Mutations in a minibinder against the MftR C-terminal domain-containing protein

The target was an MftR C-terminal domain-containing protein from Actinomycetes.

Target sequence: MQAALRILDAELTAMTAGLAASGDPDSAIAGYRRFGELIDATPSLRAYQSDTMDRFVTVAAELLAERVGLSPGDPEPQIAAAALLGLWRVQFQSLRRHLATTSDPAKLHNEVTTDVRRAARLIENGLTSSWPS

Starting binder sequence: RRRRKRKVLKKIRKIVKELKEELPVILSEIDDDDDDDDEKKQKKEYAIYMLRMMRYFVLLIIFILMN

Folding the sequences together gives this model.
């Protein structure tokens, strides 16, 4: 979990730093909003994104299953892999939501980080209840 | 073991290669009927987004593999 949060925070930090450095942050925010609308309107882009994630989830589930002595098809490695890689989607959707209500890079970073950490706590709580038993 | 780590890394490299080959075809779905600069900018934005997402997946899997 900590590795996922660290990698995601680096991506978010790079984006918000780029926004803070922009000479026209309102234009940059409008560009991000249009990008979200493109994805919403284009099923083939969403399908490619989902297929990409599924290919990596398959590899992650195999690794996680081996570590704990389970089969890759077992529900525990499957849900753990999907949840960890799926945090990317949580961060992206949180970013889109908060960009609708603020253009302050520091507020944006804090609000997105809060949402991602809420999701991470939910994932850890669920996995703890499922694995150690 | 080192052989298993090599096999996983080969799988990841193969997946990334396949996705990079598929990406230009997927980008053609971003509207070929309008020849303006906004279309080219949107294609670049989607490509960058996908490469960043792939980077997150690869880095996370490598962390799992090395731990």

Every structure and binding outcome described here was predicted by computation, and none was measured.

Introducing Y46→N/F57→L/F63→I into the binder greatly decreased its predicted affinity. In the second helix of the starting design, the first incumbent, Y46 had rested on target F35, L45 and Y48, F57 on target T52, M53, F56 and L85, and F63 on target A3. The candidate had no reliable pose, perhaps because three aromatic rings were removed together.

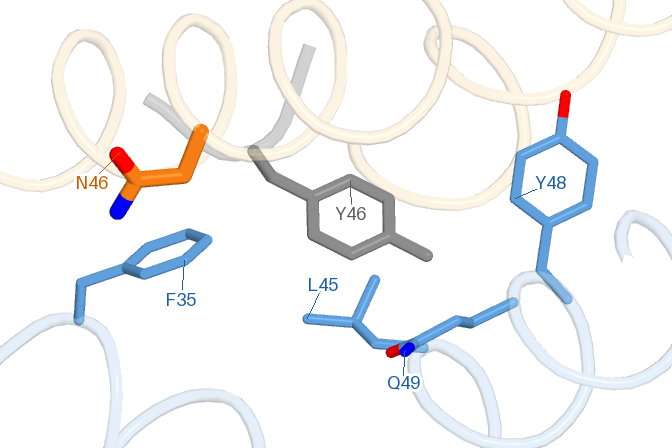
Y46→N overlaid on the earlier pose, with the old side chain in gray, the new one in orange and target F35, L45, Y48 and Q49 in blue. Only one of the repeated predictions is pictured each time, with dashes for its possible hydrogen bonds; a bond that most other predictions lack is treated as absent in the text.

In the L19→I/R55→K/Y56→K variant, the modelled interaction was much weakened. Binder Y56 had lain against target A4, I7, L8, L85 and W88 and hydrogen-bonded to the backbone of L84; lysine reached only target I7, E11 and W88. Binder K55 lost arginine's salt bridge to target E11, and I19, in the first helix, lost target Y48 and R55. A charged chain probably suited the hydrophobic site around binder position 56 poorly.

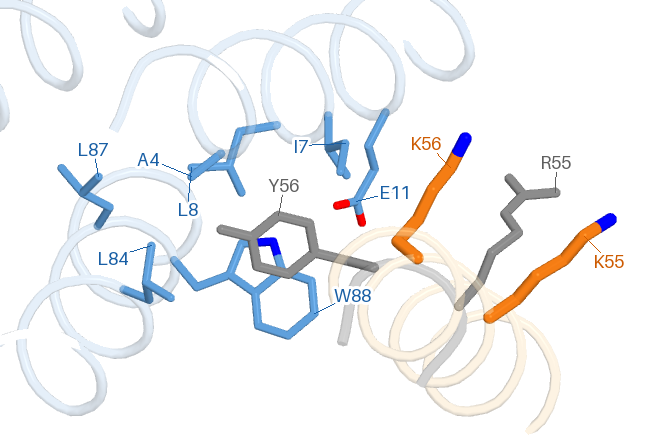
Y56→K and R55→K beside target I7, L8, E11 and W88.

The predicted affinity of V16→L/E45→Y/Y46→F/Y56→I came out far behind the incumbent's. Binder L16 packed against target F56, Y45 stayed on target F35, and F46 lost a hydrogen bond but added target I39. The clearest loss was at binder I56, which no longer reached target A4, L8, L84 or L85. Isoleucine may have been too short to replace the ring, though it was not tested alone.

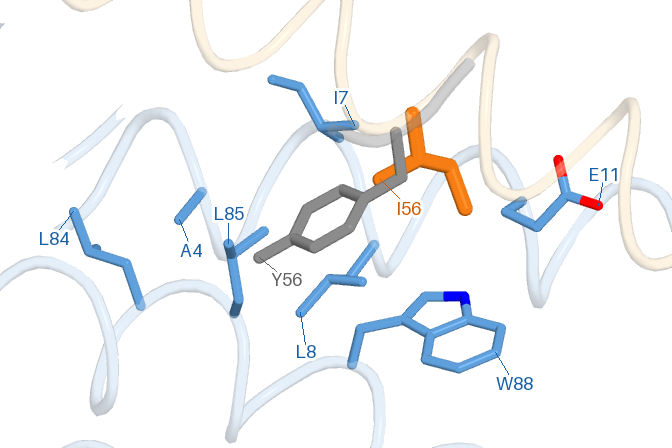
Y56→I among target A4, I7, L8, L85 and W88.

L19→D/E22→Q/E45→Y/Y46→A was predicted to leave the binder holding the target far less tightly. No dependable placement emerged. Binder L19 had covered target Y48, T52, R55 and F56, where aspartate would risk burying a charge. Alanine at binder position 46 removed the ring that met target F35 and Y48, and binder Q22 could not form a salt bridge to target R55.

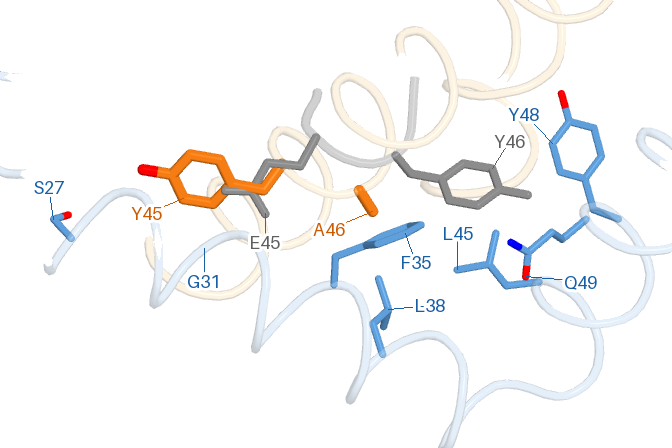
Y46→A and E45→Y near target F35, L38, L45 and Y48.

With K11→N/Q42→N/Y56→I/N67→T, computed binding deteriorated sharply. Binder K11 had paired with target E62, Q42 had touched target L38, and the terminal N67 had made a backbone hydrogen bond to target R67. The new pose was too uncertain to interpret, but losing the ring at binder position 56 was again a plausible cause.

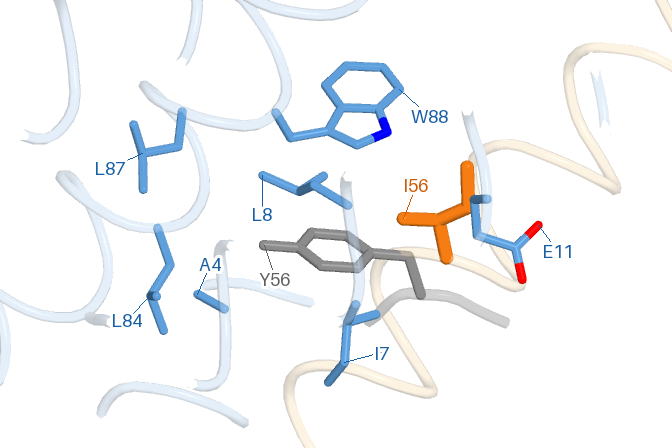
Y56→I with target A4, I7, L8 and W88.

Introducing E45→R/M53→R/R55→E into the second helix decreased predicted affinity. Binder M53 had sat against target Q49, T52 and W88, whereas arginine paired with target E11, the former partner of binder R55. Binder E55 hydrogen-bonded to target Y48, and R45 lost target F35. The pose shifted, suggesting that the relocated charges pulled the helix away from its earlier packing.

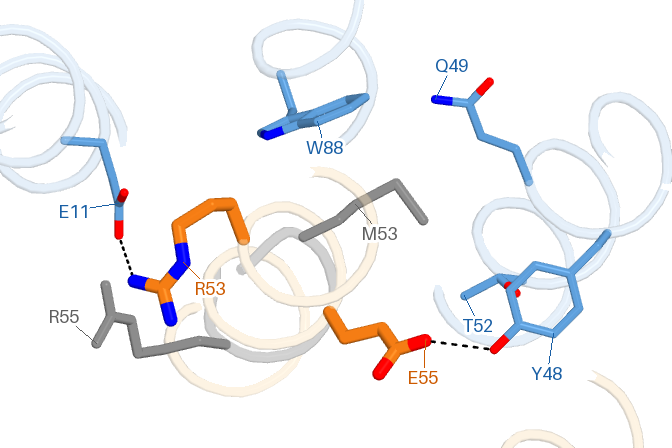
M53→R and R55→E with target E11, Y48, Q49, T52 and W88.

In the E18→Q/I26→L/R55→Q/Y56→E variant, the predicted interaction was severely weakened. The candidate could not be placed with confidence. The glutamines removed the charges behind two salt bridges, binder E18 to target R55 and binder R55 to target E11. Glutamate at binder position 56 would also have faced hydrophobic side chains near the acidic target E11, probably a poor match.

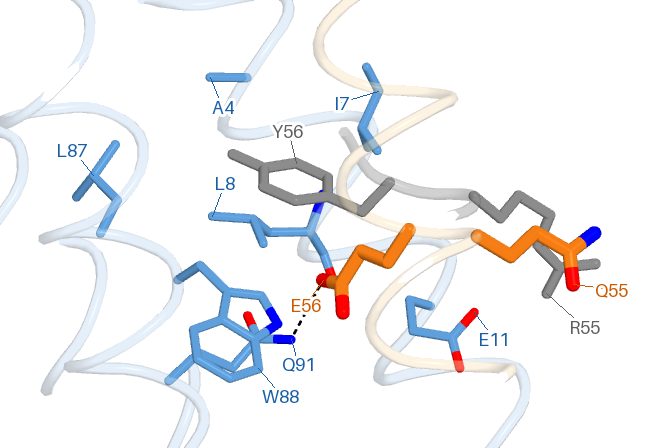
Y56→E and R55→Q near target I7, L8, E11 and W88.

The computed affinity of E45→M/I64→L came out ahead, and this candidate became the incumbent. Binder E45 had touched only target F35, while methionine spread across G31, Y32 and F35, an aromatic patch likely to prefer a nonpolar partner. Nearby, binder D38 gained a salt bridge to target R34, and binder K41 no longer crowded that arginine. At the far end of the second helix, binder L64 kept target L64 but lost L63 and, in this model, the bond to R67. The contacts pointed to methionine, although the two mutations were not separated.

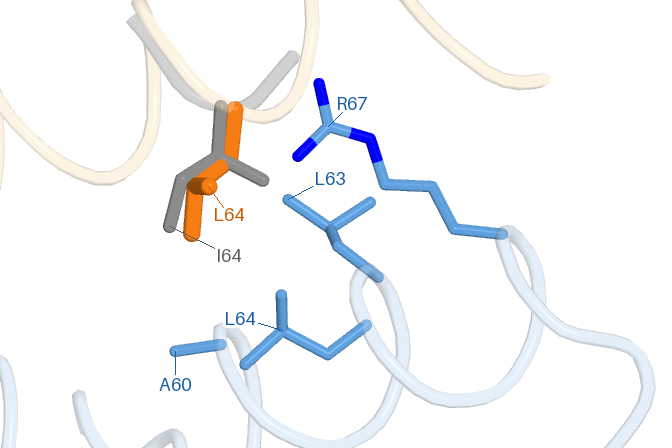
I64→L beside target A60, L63, L64 and R67.

K11→R/I12→L/F57→Y was predicted to make the binder hold more tightly, and all three mutations were carried forward. Binder R11 retained target V59 and the salt bridge to E62, L12 kept target F56 but lost V59, and Y57 met target M53, F56 and L85 just as phenylalanine had. These contacts did not explain the gain.

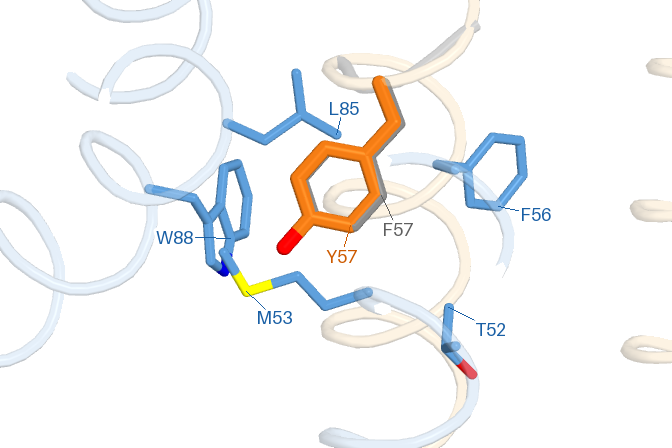
F57→Y against target M53, F56 and L85.

For M53→W/L65→F, predicted binding fell far below the incumbent's. Binder W53 exchanged target T52 for R89, while F65, near the C terminus, extended from target L63 to A60, L64 and L84. Binder Y49 also ceded its hydrogen bond with target Q49 to binder Y46. The contacts gave no clear explanation, though the larger rings may have fitted awkwardly.

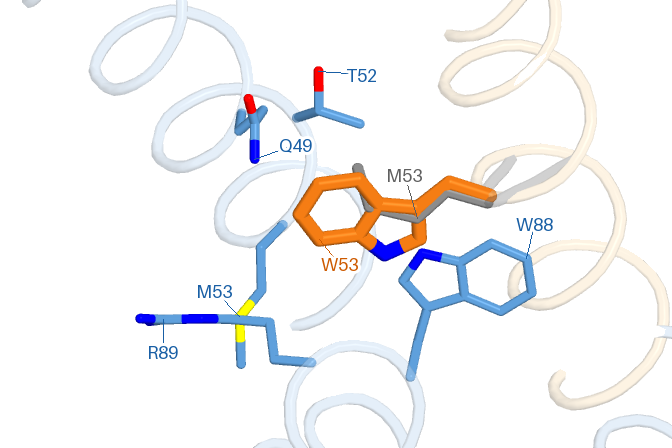
M53→W among target Q49, T52, W88 and R89.

Introducing M50→E/R55→M/Y57→F greatly decreased modelled affinity. No trustworthy pose remained. Binder M50 had nestled against target Y48, Q49 and T52, where a carboxylate could be costly to bury, and binder M55 could not pair with the charge of target E11. Phenylalanine at binder position 57 had supported a pose before, making that reversion a less likely cause.

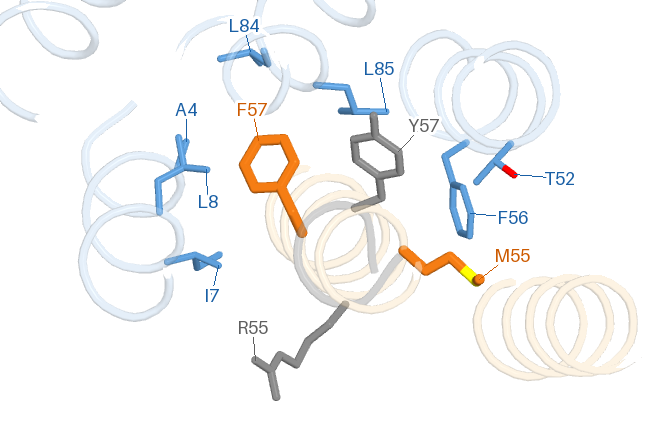
Y57→F and R55→M overlaid on the earlier pose, with target I7, T52, F56 and L85.

In the L27→I/M50→L/I61→A variant, the computed interaction was much weaker. Binder I61 had packed against target F56, V59 and A60, but alanine only grazed target L63. Binder L50 traded target T52 for L45, and position 27 lost a marginal contact with target L45. A gap left at binder position 61 was a plausible contributor.

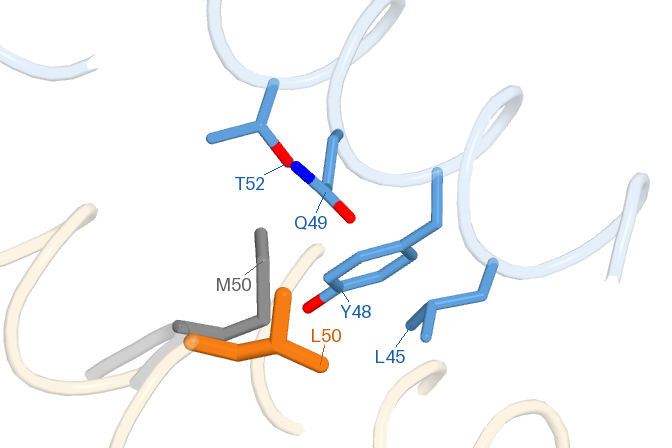
M50→L beside target L45, Y48, Q49 and T52.

The predicted affinity of E18→K/Q42→L/L64→I came out about even with that of the incumbent, which was retained. Binder K18 replaced a salt bridge with a like charge beside target R55. Binder L42 stayed on target R34 and F35 without glutamine's hydrogen bond, and I64 added target L63. Either these positions were tolerant, or gains and losses cancelled.

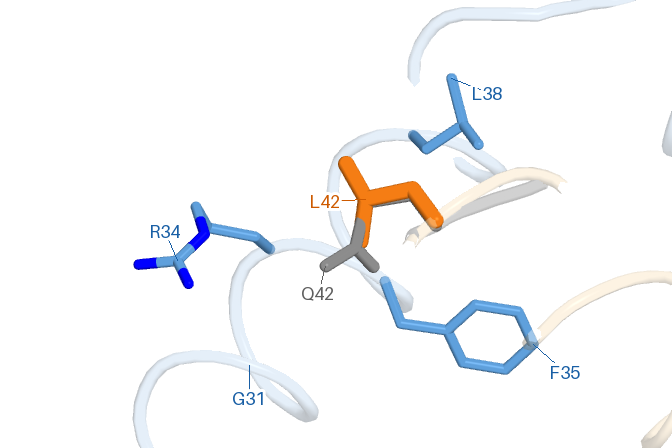
Q42→L near target G31, R34, F35 and L38.

L12→M/L27→E/M45→Q was expected to leave the binder attached far more loosely. Its position on the target was unresolved. Binder L12 had contacted target F56, L27 had brushed target L45, and M45 had covered target G31, Y32 and F35. Putting polar side chains at the latter two positions may have undermined the packing on that side of the interface.

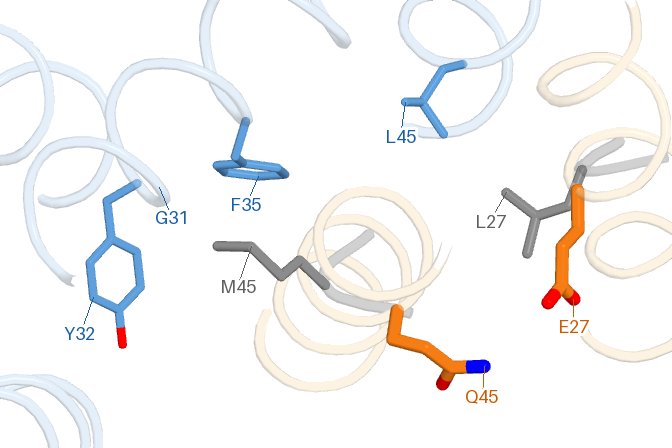
M45→Q and L27→E with target G31, Y32, F35 and L45.

With I30→F/Y49→N, modelled binding deteriorated greatly. Binder Y49 had packed against target F35, Q49, W88 and F92 and hydrogen-bonded to Q49 and W88; asparagine made no lasting contact. In the binder's loop, F30 touched target L38 instead of L45. Withdrawing tyrosine from the aromatic cluster was probably the larger cost.

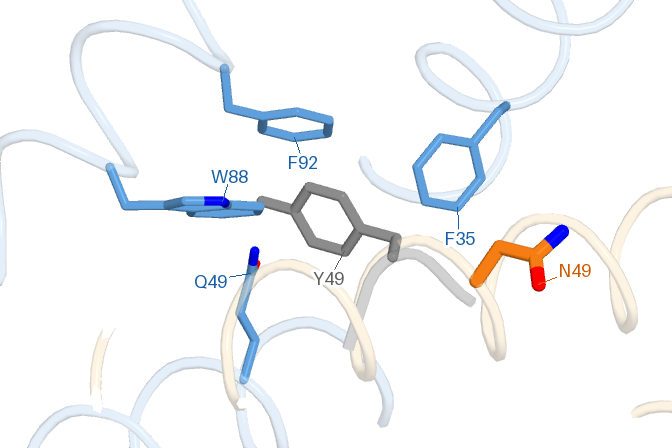
Y49→N among target F35, Q49, W88 and F92.

Introducing E22→F/M45→Y/R52→Q sharply decreased predicted affinity. Binder F22 reached target Y48 but gave up the salt bridge to target R55. Binder Q52 lost both the salt bridge to target E11 and the packing on W88. Binder Y45 found no stable partner, so in this candidate a ring did not substitute for flexible methionine.

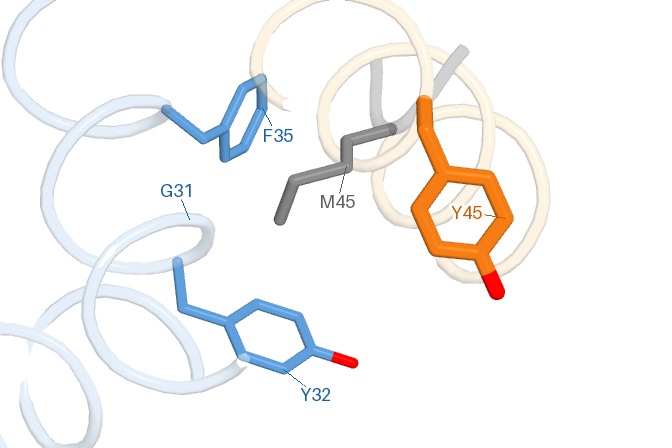
M45→Y beside target G31, Y32 and F35.

In the E39→L/Y46→F/Y56→F/V58→S variant, the predicted interaction was strengthened, and it became the incumbent. Early in the second helix, binder L39 reached target L38, where glutamate had made no steady contact. Binder F46 kept target F35, I39, L45 and Y48 and added Q49, while binder F56 kept target A4, I7, L8 and W88 but lost L85. Both gave up hydrogen bonds to the target backbone, suggesting that the rings mattered more than the hydroxyls. Binder S58 only skimmed target F56, which binder M54 now contacted. No single mutation could be credited.

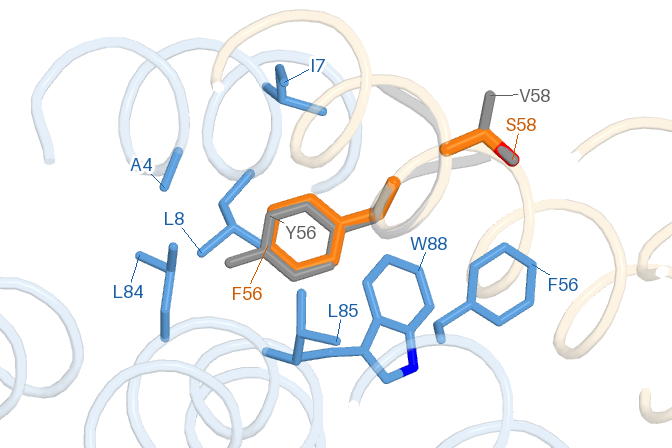
Y56→F and V58→S with target A4, I7, L8, F56 and W88.

That candidate was the best overall, with a confidently modelled interface and predicted binding far better than at the start. It carried K11→R/I12→L/E39→L/E45→M/Y46→F/Y56→F/F57→Y/V58→S/I64→L.

Final binder sequence: RRRRKRKVLKRLRKIVKELKEELPVILSEIDDDDDDDDLKKQKKMFAIYMLRMMRFYSLLIIFLLMN

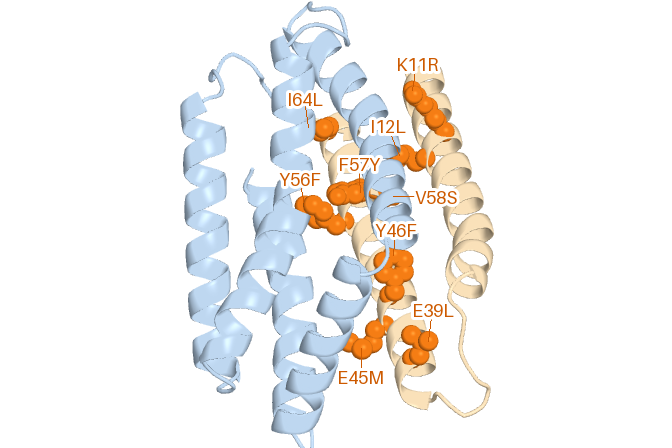
The final complex, with the target in pale blue, the binder in pale orange and side chains that differ from the start as orange spheres.

The predictions favored a broad hydrophobic face on the binder's second helix, built around four aromatic residues. Binder position 46 covered target F35, L45 and Y48, position 56 covered target A4, I7, L8 and W88, and phenylalanine sufficed at both. Tyrosine suited binder position 49, against target F35, W88 and F92, and position 57, against target M53, F56 and L85. Around these rings, the favored binder had leucine at 39, methionine at 45, 50 and 53, and isoleucine at 61, with L19 of the first helix covering target Y48 and F56. Its charges complemented the target's: binder R52 and R55 met target E11, binder R11 met target E62, and binder E22 met target R55. Binder positions 18, 42 and 64 appeared more forgiving.

The predictions disfavored candidates that replaced the four rings with non-aromatic side chains, put charges at binder positions 19, 50, 53 or 56, enlarged 53 or shrank 61, or gave up either arginine facing target E11. Because mutations always came in groups, these position-by-position preferences remained inferences.